Fitting a minibinder to a bacterial methylated-DNA--protein-cysteine methyltransferase

A surface rich in glycine and alanine offers a binder few side chains to grip. Much of what it presents is backbone, whose polar groups need well-placed partners once water is pushed aside, while the arginines, glutamines and aromatic rings nearby each call for different chemistry. That is the problem posed by this site on a bacterial methylated-DNA--protein-cysteine methyltransferase, a DNA repair protein.

The target sequence is: MVNLNIAELESPIGIITVAVHDGRLCALSFGDYWRDQVRWLERRFGAIDFQRSTDPAGVVRALRAYFDGQLTAIDRIDVDTGGTSFQASVWHALRRVPAGRTTSYGELARAVGSPQAARAVGAANGQNPVSIVVPCHRAIGGNGQLVGYGGGLDRKRWLLQHEGVLSGEATDQKLPLAG

The starting design, a helical minibinder of 76 residues, is: MSKTFNQMQTSFDVDNPEDRPLLERMVDAYLAGEKREAARIFLEYLKIMLGKEPPEFLEHMKQSLSDFLEEIKEEE

The predicted pose of the binder on its target:
Amino acid sequence: MVNLNIAELESPIGIITVAVHDGRLCALSFGDYWRDQVRWLERRFGAIDFQRSTDPAGVVRALRAYFDGQLTAIDRIDVDTGGTSFQASVWHALRRVPAGRTTSYGELARAVGSPQAARAVGAANGQNPVSIVVPCHRAIGGNGQLVGYGGGLDRKRWLLQHEGVLSGEATDQKLPLAG
Amino acid sequence: MSKTFNQMQTSFDVDNPEDRPLLERMVDAYLAGEKREAARIFLEYLKIMLGKEPPEFLEHMKQSLSDFLEEIKEEE
Repeated sequence: MVNLNIAELESPIGIITVAVHDGRLCALSFGDYWRDQVRWLERRFGAIDFQRSTDPAGVVRALRAYFDGQLTAIDRIDVDTGGTSFQASVWHALRRVPAGRTTSYGELARAVGSPQAARAVGAANGQNPVSIVVPCHRAIGGNGQLVGYGGGLDRKRWLLQHEGVLSGEATDQKLPLAG
Repeated sequence: MSKTFNQMQTSFDVDNPEDRPLLERMVDAYLAGEKREAARIFLEYLKIMLGKEPPEFLEHMKQSLSDFLEEIKEEE
């Protein structure tokens, strides 16, 4: 039985649930996806005892500051994502992309030493268990397209607008942006 | 769009012009309410990848499809 401390907070993009294991953030999920996140956590940890906490590891206050416009407030949060070594390398590379910047899947593939692995990088990006703090929303198509995000494209657009990245050009996509 | 469908979308390389038509067909089917057709299109894409991609990626694709089909079954 593994103990996870969980907390919820309201945000401009819906309710967020965070889970902390041994003082490190191991999950950040939107409320409509929490059921899927629990399945992923159970695959990783086995049986889990979820214990409510006000602000485990200071994560809630950091997220509130981020949503209030202090975009770097989440950069120092200790994360423990789990995952394969490849997944972890992609997520680590994502954390090096600052707010206000973006990367492409090809750039991430090169950054992790696997330049032909754009599909695997995209899949790892979508499997990110710690949304926002591991900033998979900052990975976009090479021509500026907004594509697949585990939290939905509406949330991806909001986060990029909040971070000062989006103007109007990133919305010229053939893929649906409804959400 | 459900999280399970979003996970399937992330298996495509949006910058690869050979991937894009299948992705667009899959998304169009999903938005039209044809969720089983979207699953069939993803399976078509998975079959193409069987000879090309490493086992870890293929397992991700299989799991994504399985999760999506289970969600459809629960809705029925």

All structures and binding outcomes here are computed predictions, and none has been measured experimentally.

At the start, the binder's first helix lies against target Y33 and the backbone around target G126, and the loop that follows reaches target Y105, G142 and V147. Binder D19, Y45, M49, E53 and F57 gather around target R119, and the fourth helix runs past target A123 and Q127 toward target R43 and R35. Each trial makes one substitution in the incumbent, the best design so far, and is judged against it.

Trial 1 makes H60M in the fourth helix, where the histidine rests against target A123 and Q127 and hydrogen bonds to the latter. Predicted affinity is far lower, and the variant cannot be placed on the target with confidence. A methionine side chain is a poor replacement for that hydrogen bond, which the starting design may rely on to stay in position.

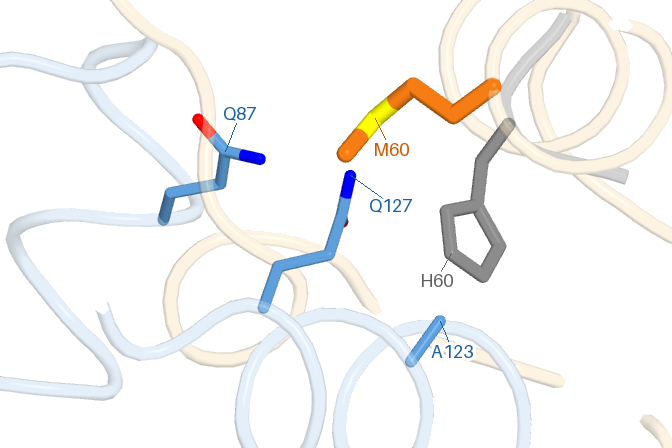
Binder substitution H60M beside target Q87, A123 and Q127, with the old side chain in gray, the new one in orange and target residues in blue. Dashes in these pictures mark polar contacts in a single prediction; the description keeps to bonds found in a majority of the models.

Trial 2 tries V14P in the loop after the first helix. The valine touches target Y105 and V147. The substitution is expected to hurt badly, and no reliable bound arrangement emerges. Proline is also small and nonpolar, but it restricts the backbone and removes an amide hydrogen, so it may keep the loop from taking the shape this patch requires.

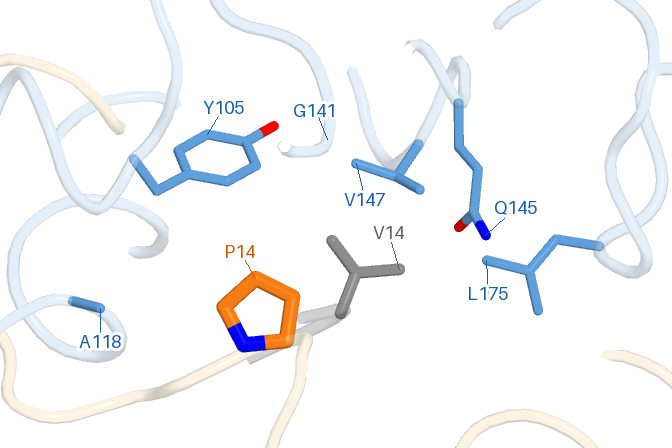
Binder V14P with target Y105, G141, Q145 and V147.

In trial 3, M49F replaces a third-helix methionine that lies against target R119. Predicted affinity falls sharply, leaving the binder's position uncertain. Aromatic rings can stack well with arginine, but only with suitable geometry. A flexible methionine probably fits among the other binder residues around this arginine more easily than a rigid ring does.

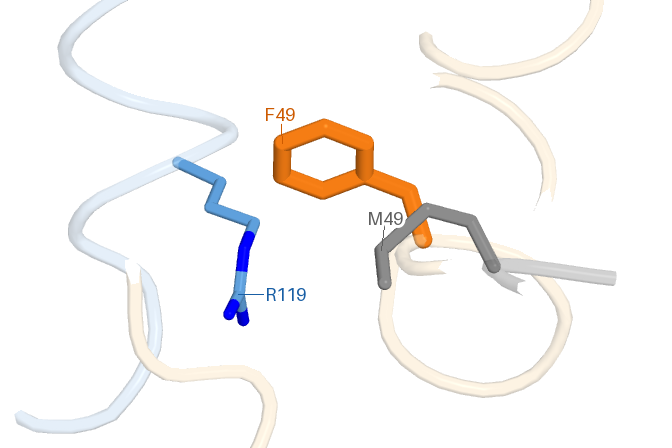
Binder M49F next to target R119.

Trial 4 makes D15N, at a loop aspartate that touches target G141 and hydrogen bonds to the backbone of target G142. The variant has much lower predicted affinity and no dependable placement. Asparagine is nearly the same size, which points to chemistry as the cause: a charged carboxylate may be a better partner for backbone amide groups than a neutral side chain is.

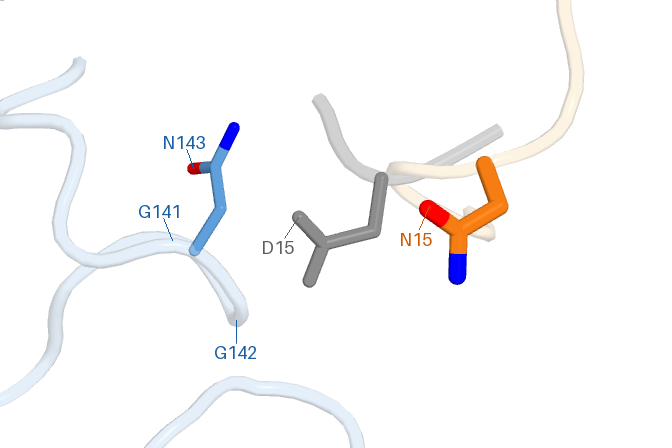
Binder D15N alongside target G141, G142 and N143.

Trial 5 applies V14F to the valine that meets target Y105 and V147. This is expected to hurt a great deal, and the complex is no longer well defined. Phenylalanine keeps the hydrophobic character but needs far more room. Taken with the proline result, this suggests that the position is sensitive to shape as well as polarity.

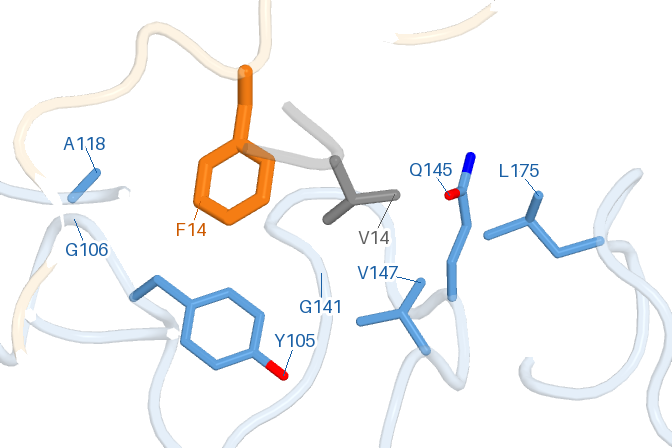
Binder V14F among target Y105, A118, G141, Q145 and V147.

Trial 6 reverses a charge with E74R, near the end of the fourth helix, where the glutamate forms a salt bridge with target R35. Predicted affinity is essentially unchanged, and the incumbent stays. The new arginine sits near target R35 and R39, both also positive. Since trading attraction for repulsion makes so little difference, this pairing is probably peripheral and well screened by water.

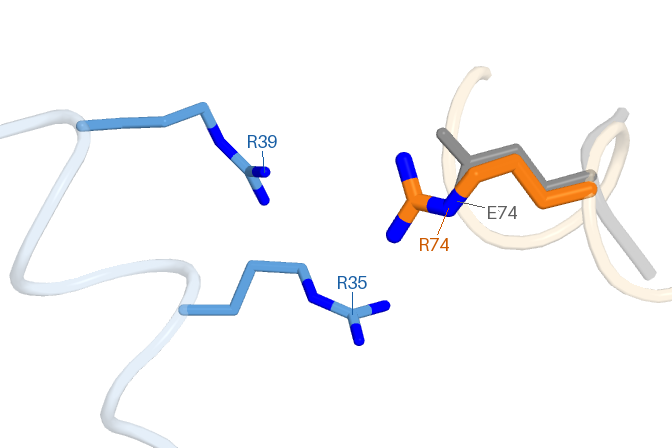
Binder E74R with target R35 and R39.

Trial 7 introduces D19F in the second helix, replacing an aspartate that forms a salt bridge with target R119. Predicted affinity drops steeply, and the variant has no trustworthy position on the target. Phenylalanine cannot balance the arginine's charge and adds considerable bulk. Either could explain the loss, but the contrast with the previous trial warns against treating all salt-bridging residues as equally replaceable.

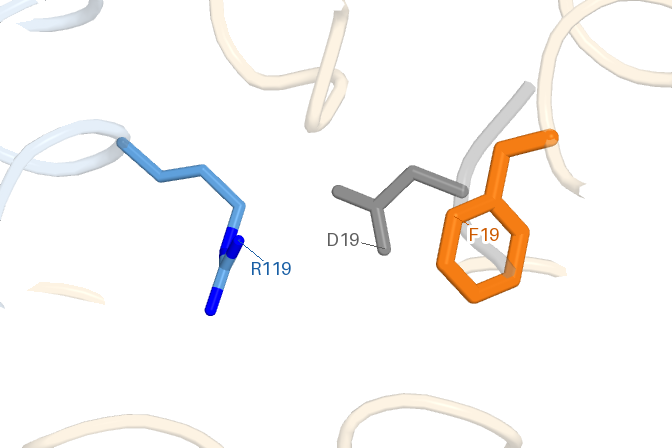
Binder D19F beside target R119.

In trial 8, E24P alters a second-helix glutamate that has no lasting contact with the target. The change is expected to hurt severely, with no convincing complex predicted. Interface contacts do not explain this. Proline interrupts the backbone hydrogen bonds of a helix, so a disturbance of the binder's own fold is a likely cause.

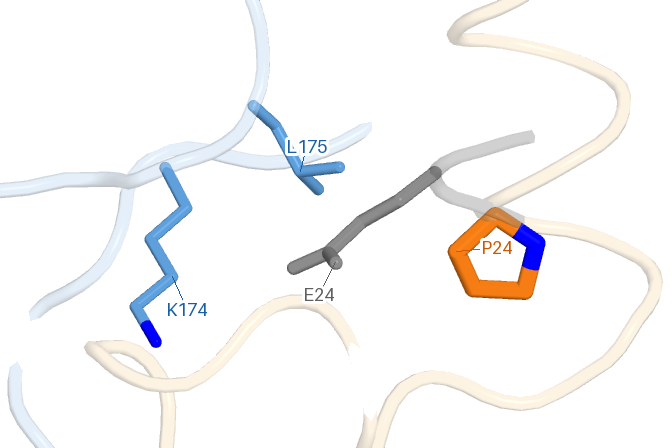
Binder E24P with target K174 and L175.

Trial 9 makes E53L in the loop between the third and fourth helices, where the glutamate pairs with the charge of target R119. Predicted affinity is far lower, and the binding arrangement becomes unclear. Leucine has a similar bulk but no charge. Together with D19F, this suggests that the design depends on having both acidic partners for that arginine.

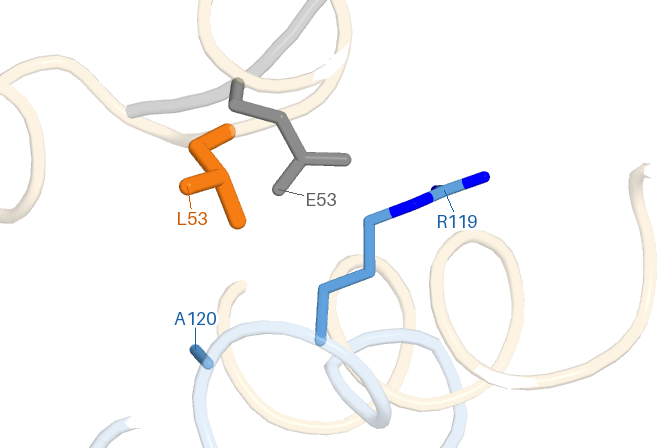
Binder E53L near target R119 and A120.

Trial 10 tests V27A, at a second-helix valine that does not consistently touch the target. A large loss of affinity is predicted, and the binder cannot be reliably positioned. Again the contacts offer no explanation. Alanine suits helices well, so the trouble may instead be lost packing within the binder.

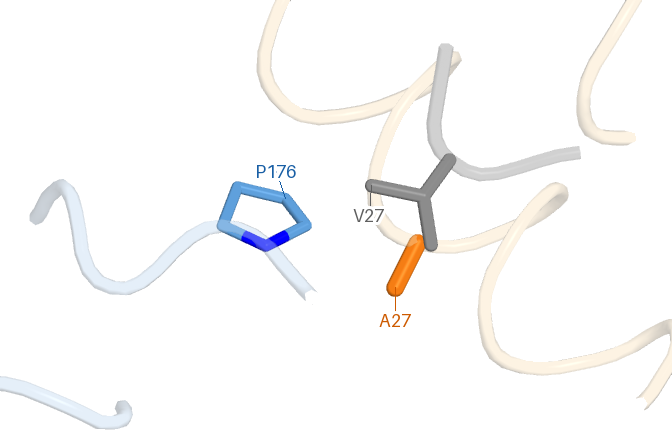
Binder V27A with target P176.

Trial 11 makes K3Y in the first helix, where the lysine lies against target Y33 and D36. Predicted affinity is far higher, and the variant becomes the incumbent. The tyrosine touches those same residues, and its broad, rigid ring plausibly fits against target Y33 better than a mobile lysine does, even though lysine is the obvious charge match for target D36.

The interface also shifts elsewhere. Binder N6 gains a hydrogen bond to the backbone of target G150, binder M1 meets target A178, and binder Q7 settles against target Q127. Binder D13 and Y45 lose their contacts with target R119, and binder H60 leaves target A123. Part of the benefit may therefore come from a reseating of the first helix. K3Y is carried forward.

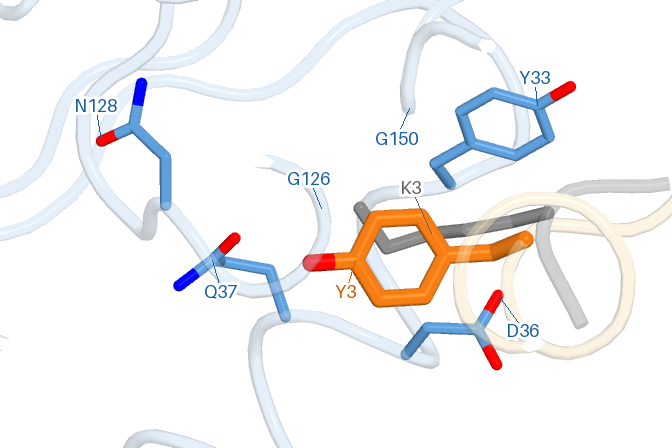
Binder K3Y among target Y33, D36, Q37, N128 and G150.

Trial 12 puts V14P into the new incumbent, in which the valine touches target V147. Predicted affinity is again much lower, with no well-defined complex. The tyrosine at binder position 3 apparently cannot make up for the constraint that proline places on the loop.

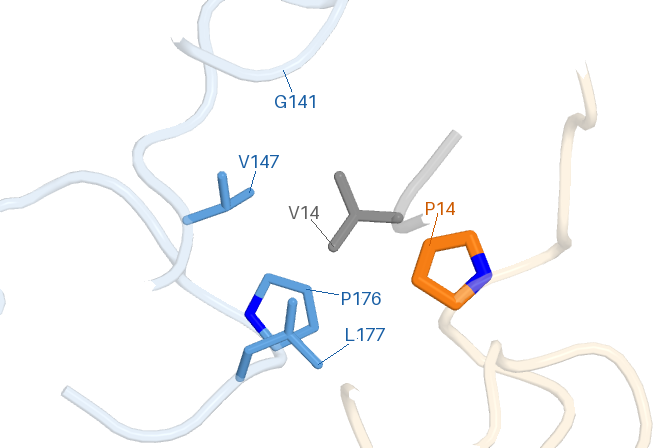
Binder V14P with target G141, V147, P176 and L177.

In trial 13, Q7H replaces the first-helix glutamine that now rests against target Q127. The substitution is expected to hurt greatly, and the variant's placement is too uncertain to read new contacts from. Histidine is also polar, but its ring may lack the reach and flexibility that let glutamine lie close to this target helix.

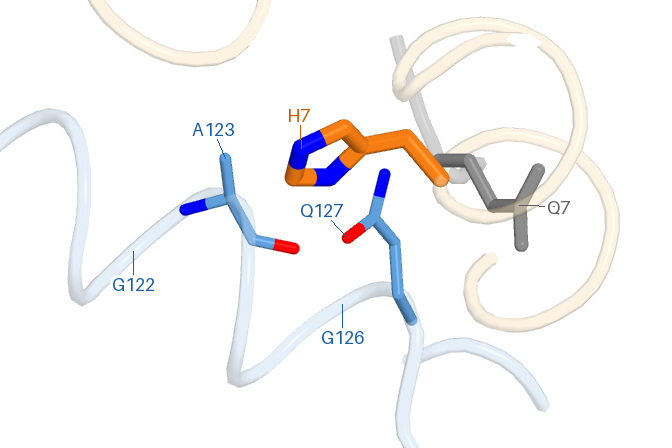
Binder Q7H beside target G122, A123, G126 and Q127.

Trial 14 makes T10H, one turn farther along the first helix. The threonine hydrogen bonds to the backbone of target G122, shares a backbone-to-backbone hydrogen bond with target A123, and sits against target G126 and G148. Predicted affinity is lower, so the threonine stays.

The histidine keeps all those contacts and adds hydrogen bonds to target Y105 and the backbone of target Y149. Binder Q7 and Y45 also regain hydrogen bonds to the target's G126 backbone and R119, respectively. However, binder N6 loses its bond to target G150, binder L23 leaves target L177, and binder E53 no longer lies against target R119. The larger ring may nudge the binder out of a close fit with this glycine-rich surface. Added hydrogen bonds need not be a net gain, especially as each replaces a bond to water.

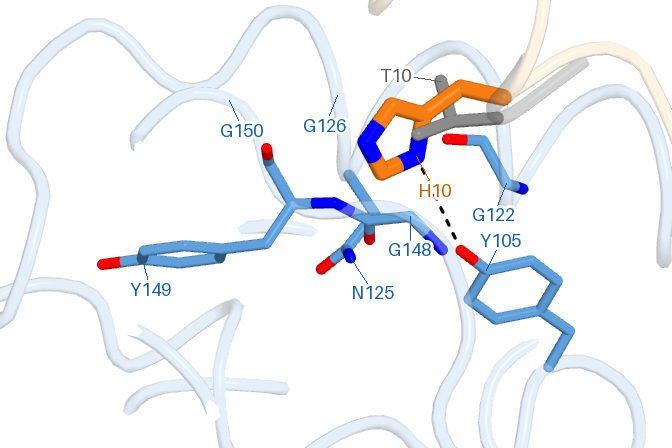
Binder T10H among target Y105, G122, G126, G148 and Y149.

Trial 15 applies H60M to the incumbent carrying K3Y, where the histidine touches only target Q87. Here the substitution is expected to help, and the variant becomes the incumbent with both changes. The methionine nestles among target F86, Q87, A120, A123, A124 and Q127, and its backbone hydrogen bonds to target Q127. A flexible, nonpolar side chain seems well suited to this patch of alanine methyl groups beside an aromatic ring.

Elsewhere, binder E56 now touches target F86, and binder Q7 and Y45 hydrogen bond to the target's G126 backbone and R119, respectively. Packing is lost between binder M1 and target A178, binder Q7 and target Q127, and binder L23 and target L177. The only sequence difference from trial 1 is K3Y. With that tyrosine present, the histidine has already given up its hydrogen bond to target Q127, so replacing it probably costs less, and the first helix may hold the binder steady enough for methionine to find its place.

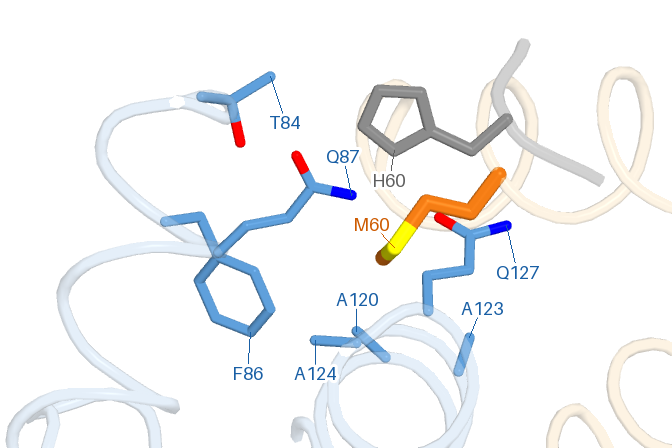
Binder H60M among target F86, Q87, A120, A123, A124 and Q127.

Trial 16 adds V14P to this incumbent, whose valine contacts both target Y105 and V147. Predicted affinity falls a long way, and the bound arrangement is once more unresolved. The same result in three backgrounds suggests a local conflict between proline and the loop.

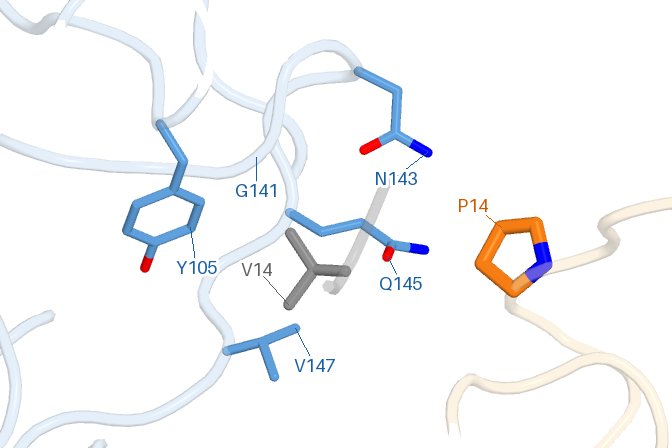
Binder V14P near target Y105, G141, N143, Q145 and V147.

Trial 17 makes M61A, at a fourth-helix methionine with no persistent target contact. Predicted affinity stays about the same, and the incumbent is kept. The alanine does not engage the target either, although binder E53 gains packing against target R119. Unlike its neighbor at position 60, this side chain appears to contribute little to the interface.

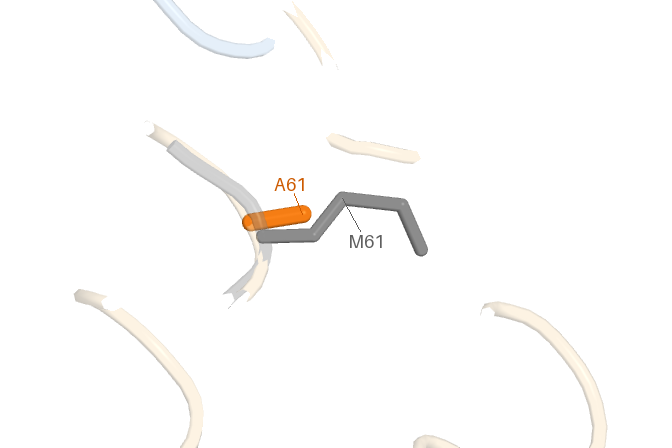
Binder M61A, with no target residue close enough to be drawn.

The best design overall carries K3Y and H60M. Its predicted affinity is far higher than that of the starting design, and its interface is modelled with confidence.

Its sequence is: MSYTFNQMQTSFDVDNPEDRPLLERMVDAYLAGEKREAARIFLEYLKIMLGKEPPEFLEMMKQSLSDFLEEIKEEE

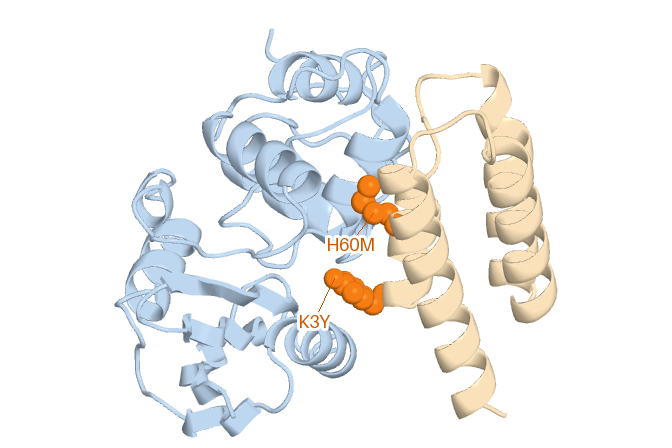
The whole final complex, with the target in pale blue, the binder in pale orange and the side chains from K3Y and H60M as orange spheres.

The predictions favor a binder with a tyrosine at position 3, against target Y33, D36 and G150, and, once that is in place, a flexible nonpolar methionine at position 60, over target F86, A120, A123 and A124. Along the target's exposed backbone they favor compact or flexible polar side chains, as at binder N6, Q7 and T10. In the following loop they favor valine at position 14, against target Y105 and V147, and aspartate at position 15, facing target G142. Around target R119 they favor acids at binder positions 19 and 53 and a pliable methionine at 49, with binder Y45 and F57 completing the cluster, though neither is tested by substitution.

The predictions argue against rings at binder positions 7, 10, 14, 19 and 49, against removing the charge at 15, 19 or 53, and against proline at 14 or 24. Shrinking binder V27 is also disfavored despite its lack of a steady target contact, whereas positions 61 and 74 tolerate the substitutions tried. Finally, as H60M shows, a substitution that is expected to hurt in one design can be worth trying again once the contacts around it have changed.